# Substitutions in an antibody against YqfC

The target is sporulation protein YqfC from Lachnospiraceae: MKRKLGDFSGKLGDSLQIPKDLSYKEAVLTLTGSRELYIENYKCIRQYQDTCIILLSKRNKIQIEGKNLLILYYTDVEMKISGNINKILFL

We start from this antibody Fv, numbered sequentially along each chain: VH: QVQLQESGAELMKPGASVKLSCKTSGYTIEKYGMEWLKQRPGHGLEWVGEILPGASFTKYNEKFKGRATFTADTSSNMAYMQLSSLTTEDSAIYYCARLDTPYSNYIAYWGQGTSVTVSS VL: DIVMTQSPSSLSVSAGEKVTLSCKSSQSALQTRRGAYFLAWYQQKPGQAPKLLIYGASNRDSGVPDRFTGSGSGTDFTLTISSVQAEDLAVYYCQNDFGMTLTFGAGTKLELK

Nothing here is measured in a lab: structures and outcomes alike are computed predictions.

## Heavy phenylalanine 57 to aspartate, light threonine 32 to asparagine

With these substitutions in CDR-H2 and CDR-L1, the binder may well bind less avidly, by prediction, than the starting design, our baseline. Neither design settles into a reliable pose, so contacts offer no explanation. We keep the baseline.

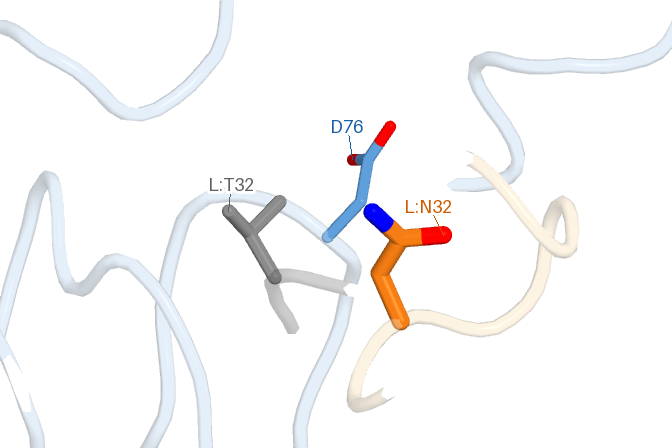
Light threonine 32 to asparagine near target Asp76, old binder overlaid on the new pose, with old side chains gray, new ones orange and target residues blue. Only one of the repeated predictions is pictured each time, with dashes for its possible hydrogen bonds; the text goes by what most predictions agree on, which may be fewer bonds.

## Heavy tyrosine 103 to proline

According to the prediction, this CDR-H3 variant binds worse than the baseline. Proline restricts the backbone, but with both poses uncertain, we cannot say whether that matters. We drop it.

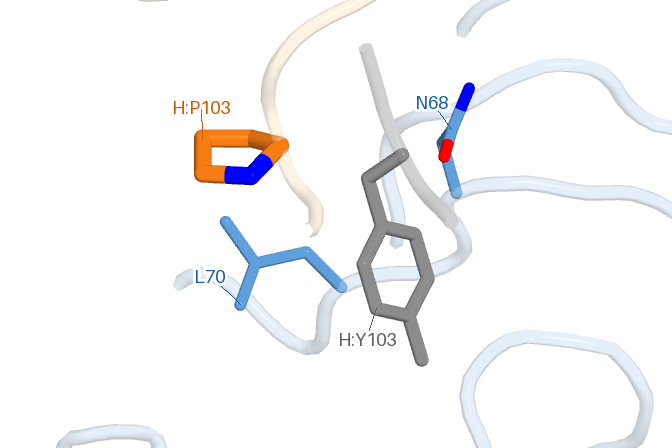
Heavy tyrosine 103 to proline near target Asn68 and Leu70, old binder overlaid on the new pose.

## Heavy proline 102 to lysine, heavy asparagine 105 to glutamine

These CDR-H3 substitutions give a predicted far better binder, and become the baseline. Now a credible pose appears. Heavy Gln105 rests against target Tyr74 and hydrogen-bonds to its backbone, while heavy Lys102 just grazes target Asp76. Glutamine's longer reach may help, as may freeing the loop from proline, but we cannot divide the credit.

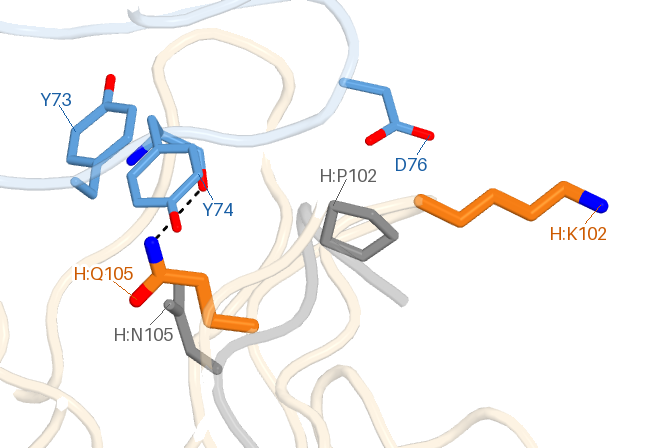
Heavy proline 102 to lysine and asparagine 105 to glutamine, with target Tyr73, Tyr74 and Asp76.

## Heavy phenylalanine 57 to tyrosine

This variant is predicted to be a much weaker binder than the baseline, and we discard it. Heavy Phe57 lies against target Tyr48; with just one added hydroxyl, there is no dependable pose. Perhaps this spot disfavors polar groups.

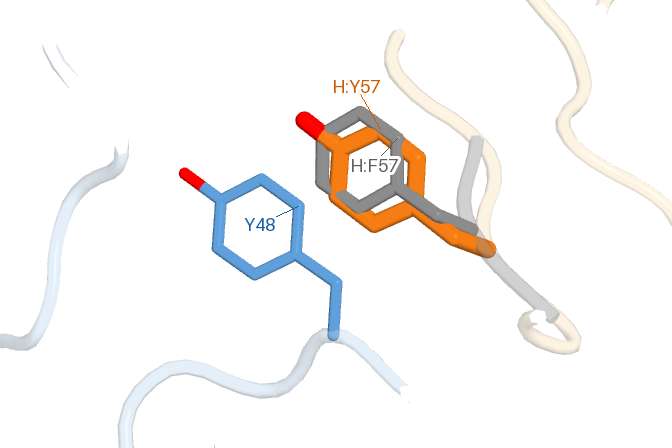
Heavy phenylalanine 57 to tyrosine, overlaid on the earlier pose beside target Tyr48.

## Heavy lysine 102 to asparagine

As a result of this substitution, much predicted affinity is lost. Heavy Lys102 only brushes target Asp76, yet with asparagine the pose becomes uncertain. Positive charge near that aspartate may matter more than the faint contact suggests. Lysine stays.

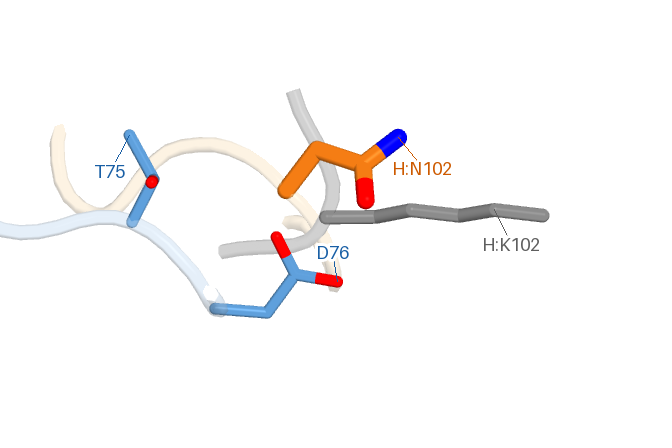
Heavy lysine 102 to asparagine, with target Thr75 and Asp76.

## Heavy serine 56 to aspartate

Of the two, the baseline and this CDR-H2 variant, the better predicted binder is by far the baseline. Heavy Ser56 hardly reaches target Tyr48, and the variant has no trustworthy pose. Aspartate might disturb the loop, but the contacts do not tell us.

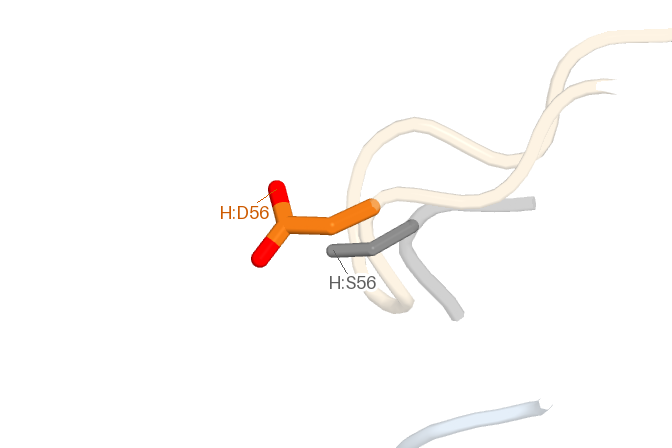
Heavy serine 56 to aspartate, overlaid on the earlier pose, with no target residue close enough to draw.

## Light glycine 99 to alanine

With this CDR-L3 substitution, the binder is expected to bind more avidly. Light Gly99 already makes a backbone hydrogen bond with target Leu72. Alanine keeps it and adds packing against target Leu70 and Leu72, so its methyl plausibly fills a hydrophobic gap. Light Arg33 also gains a salt bridge to target Glu36. This is our new baseline.

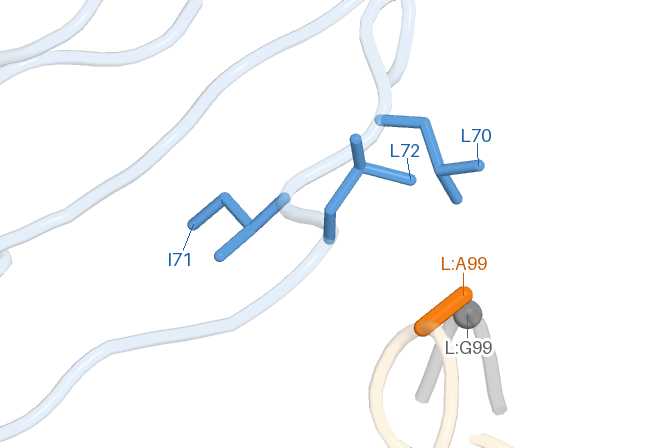
Light glycine 99 to alanine, with target Leu70, Ile71 and Leu72.

## Heavy aspartate 100 to glutamate

The prediction has this CDR-H3 variant binding better, and we carry it forward. Neither side chain touches the target consistently, so the effect is presumably indirect. Light Phe38 now packs against target Thr75, and light Arg34 trades its salt bridge with target Glu78 for a backbone hydrogen bond. Heavy Gln105 stops packing against target Tyr74.

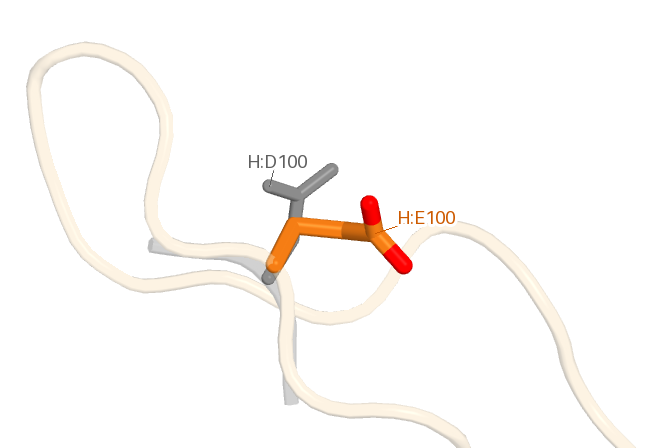
Heavy aspartate 100 to glutamate, with no target residue close enough to draw.

## Heavy threonine 101 to arginine, heavy tyrosine 103 to methionine

This CDR-H3 pair is probably a neutral change for predicted binding. Heavy Thr101 packs against target Tyr74 and Thr75, and hydrogen-bonds to Asp76 through both backbone and side chain. Arginine keeps the packing and backbone bond, but swaps the other bond for bonds to Tyr74.

Heavy Tyr103 skims target Thr75, whereas methionine's backbone bonds to Asp76. Heavy Gln105 loses its bond to target Tyr74. Gains and losses may cancel, and the baseline stands.

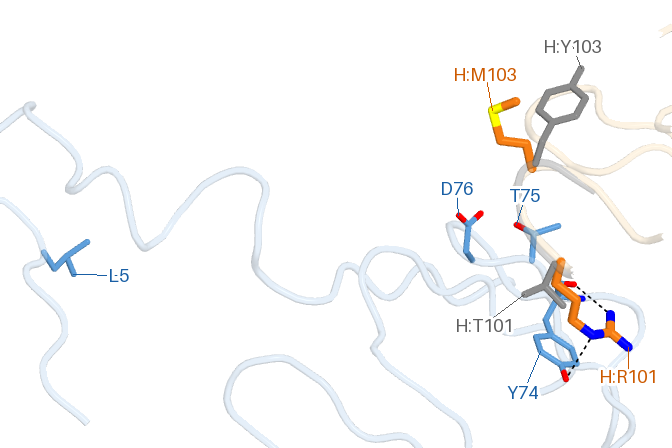
Heavy threonine 101 to arginine and tyrosine 103 to methionine, with target Tyr74, Thr75 and Asp76.

## Heavy glycine 54 to glutamate, light tyrosine 55 to aspartate

This variant is modelled as a far weaker binder, and we drop it. Heavy Gly54, in CDR-H2, sits lightly by target Ile45 and Arg46; light Tyr55, in the framework, has no lasting target contact. Both replacements form salt bridges, glutamate to target Arg46 and aspartate to target Lys4. But the pose moves, and heavy Thr101 loses its packing and backbone bond. The new bridges apparently cannot compensate.

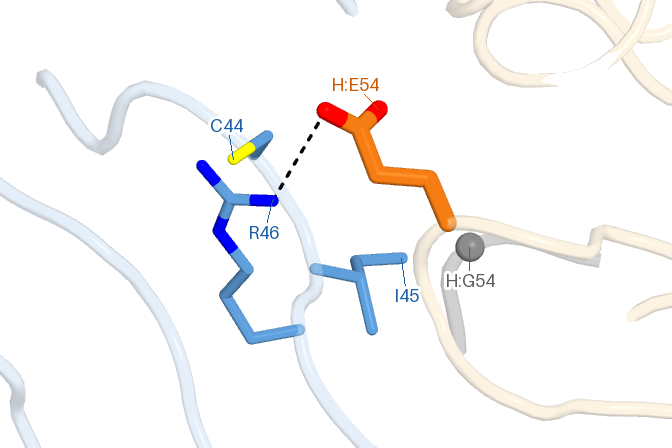
Heavy glycine 54 to glutamate, with target Cys44, Ile45 and Arg46.

## Light phenylalanine 98 to tyrosine

With this CDR-L3 substitution, predicted affinity is neither gained nor lost. Either ring only grazes target Leu72, so the hydroxyl seems to have little to do. We keep phenylalanine.

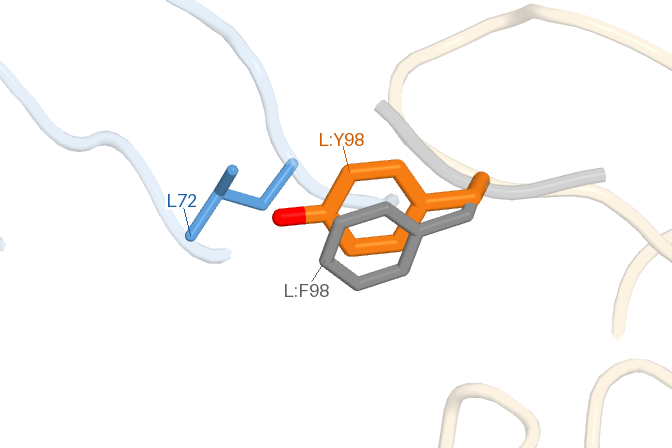
Light phenylalanine 98 to tyrosine, with target Leu72.

## Heavy lysine 102 to glutamine

Between this variant and the baseline, the prediction favors the baseline. Lysine's faint touch on target Asp76 gives way to a backbone hydrogen bond to target Tyr74. The binder shifts: heavy Tyr103 gains contacts with target Tyr42, Lys43 and Thr75, while heavy Thr101 loses its packing and backbone bond. As with asparagine, losing the charge may be the cost.

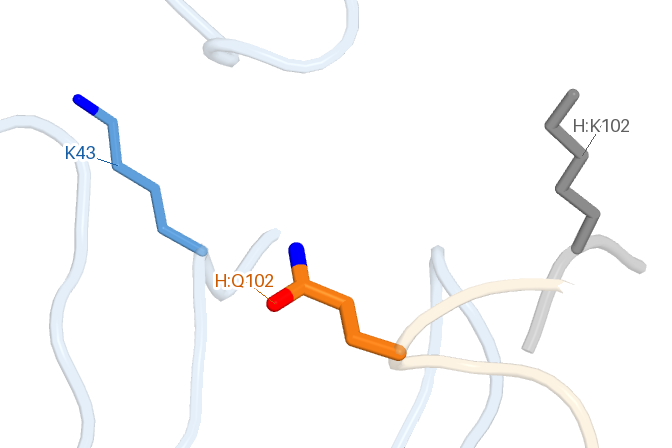
Heavy lysine 102 to glutamine near target Lys43, old binder overlaid on the new pose.

## Light arginine 34 to methionine, light tyrosine 55 to proline

With these substitutions, the binder is expected to bind far less avidly, so we discard them. Light Arg34, in CDR-L1, forms a salt bridge with target Glu40, packs against Val77 and Glu78, and bonds to Glu78 through its backbone. The variant has no reliable pose. Methionine cannot make that bridge, but proline could also distort the framework, even without target contacts to lose.

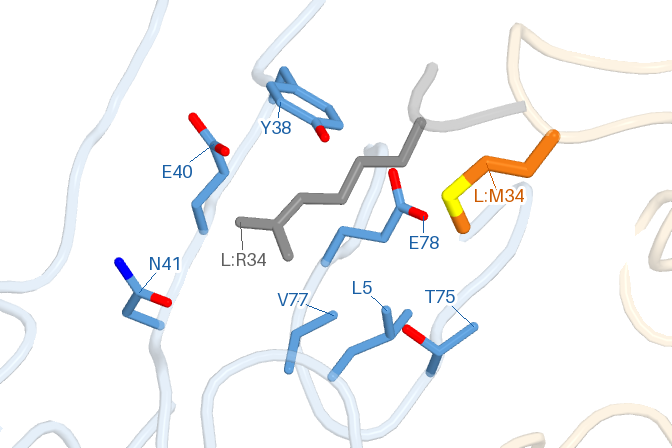
Light arginine 34 to methionine, overlaid on the earlier pose beside target Glu40, Val77 and Glu78.

## Heavy threonine 101 to histidine, light threonine 32 to tyrosine

According to the prediction, this variant binds worse, and the baseline holds. Heavy His101 preserves threonine's contacts. Light Tyr32 still packs against target Tyr73 and Glu78, but lacks threonine's hydrogen bond to Glu78. Light Arg34 also loses its salt bridge, backbone bond and packing on target Val77. That points toward CDR-L1, though neither substitution is tested alone.

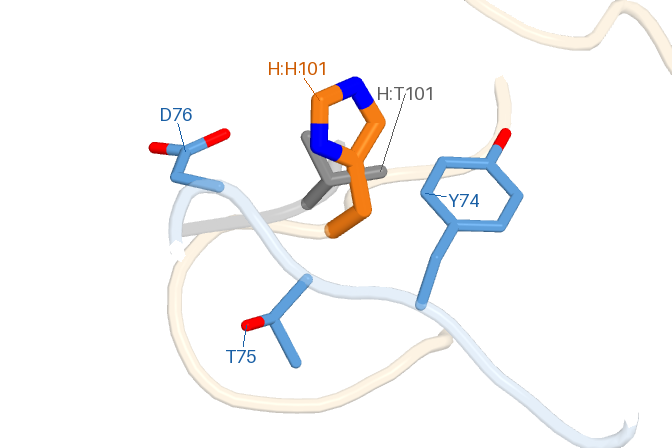
Heavy threonine 101 to histidine, with target Tyr74, Thr75 and Asp76.

## Heavy alanine 55 to tyrosine

This CDR-H2 substitution gives a predicted worse binder, and we drop it. Heavy Ala55 nestles against target Ile45 and Gln47 and makes a backbone hydrogen bond with Tyr48. Tyrosine contacts target Cys44 and Ile45 instead, losing that bond. The pose shifts, and light Arg34 cedes target Glu40 to light Arg33. The ring is probably too bulky for the original fit.

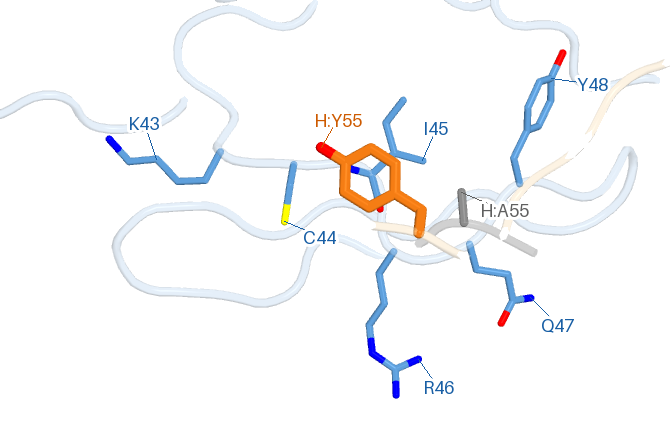
Heavy alanine 55 to tyrosine, with target Cys44, Ile45, Gln47 and Tyr48.

## Heavy threonine 101 to glutamine

This variant is predicted to be a weaker binder, so threonine stays. Glutamine retains the bonds to target Asp76 but stops packing against Tyr74, which heavy Gln105 now contacts. Heavy Glu100 comes close to the like-charged target Asp76, and light Thr32 and Arg34 lose hydrogen bonds to target Glu78. Since arginine is accommodated here, these rearrangements seem a likelier cause than size alone.

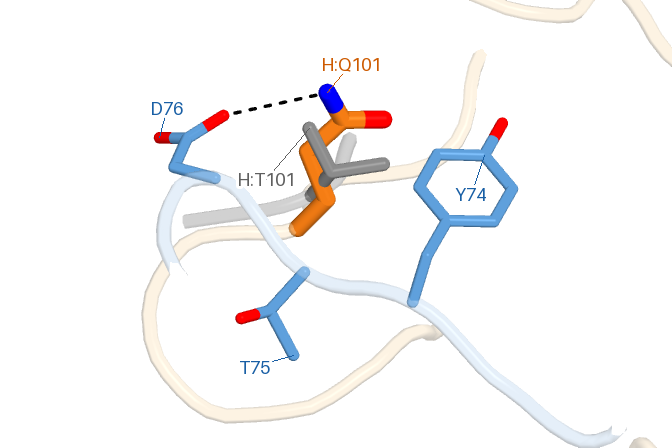
Heavy threonine 101 to glutamine, with target Tyr74, Thr75 and Asp76.

## Heavy phenylalanine 57 to valine

This substitution leaves predicted affinity about where it was, and we keep the baseline. Valine still packs against target Tyr48 and adds Gln47. The pose moves: heavy Glu30 gains contacts with target Gln17 and Ile18, while heavy Ala55 loses its backbone bond. Alongside the tyrosine result, this suggests that being nonpolar matters more here than being aromatic.

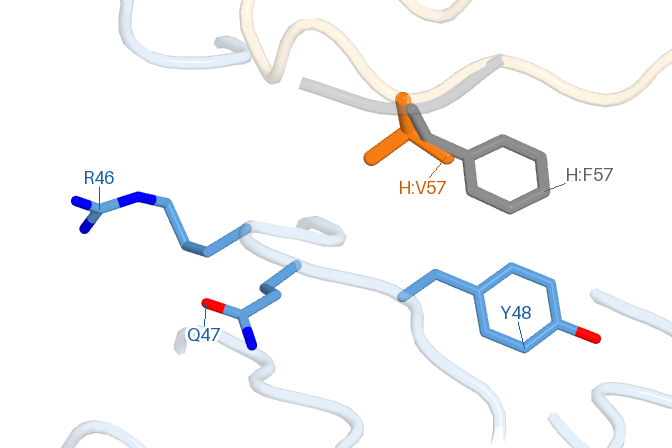
Heavy phenylalanine 57 to valine near target Arg46, Gln47 and Tyr48, old binder overlaid on the new pose.

## What this target wants

The best design carries heavy proline 102 to lysine, asparagine 105 to glutamine and aspartate 100 to glutamate, plus light glycine 99 to alanine. It is predicted to bind far better than the start, with a confidently modelled interface.

Its sequence is: VH: QVQLQESGAELMKPGASVKLSCKTSGYTIEKYGMEWLKQRPGHGLEWVGEILPGASFTKYNEKFKGRATFTADTSSNMAYMQLSSLTTEDSAIYYCARLETKYSQYIAYWGQGTSVTVSS VL: DIVMTQSPSSLSVSAGEKVTLSCKSSQSALQTRRGAYFLAWYQQKPGQAPKLLIYGASNRDSGVPDRFTGSGSGTDFTLTISSVQAEDLAVYYCQNDFAMTLTFGAGTKLELK

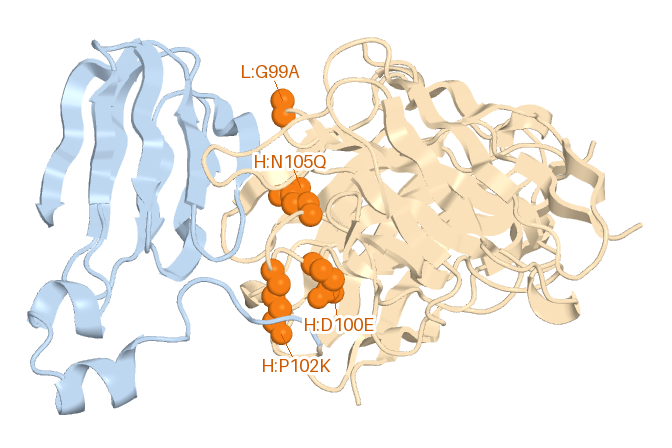
The final complex, target pale blue and binder pale orange, with side chains that differ from the start as orange spheres.

The predictions favor a binder that follows the target from Leu70 to Glu78, combining backbone hydrogen bonds with packing. In CDR-H3, that means heavy Thr101 against target Tyr74 through Asp76, positively charged heavy Lys102 nearby, and heavy Gln105 bonding to target Tyr74. Heavy position 100 does better with glutamate than aspartate.

Light Ala99 supplies a small hydrophobic group beside target Leu70, and light Met100 lies against target Tyr48, Ile71 and Tyr74. Light Leu30 and Phe38 cover target Tyr73, light Thr32 and Arg33 hydrogen-bond to target Glu78, and light Arg34 offers a positive charge to target Glu40. Near target Tyr48, the predictions favor a small residue at heavy 55 and a nonpolar one at heavy 57.

They disfavor neutral amides at heavy 102, glutamine at heavy 101, aspartate at heavy 56, tyrosine at heavy 55 or 57, and new salt bridges that come at the expense of heavy Thr101's hold on the target.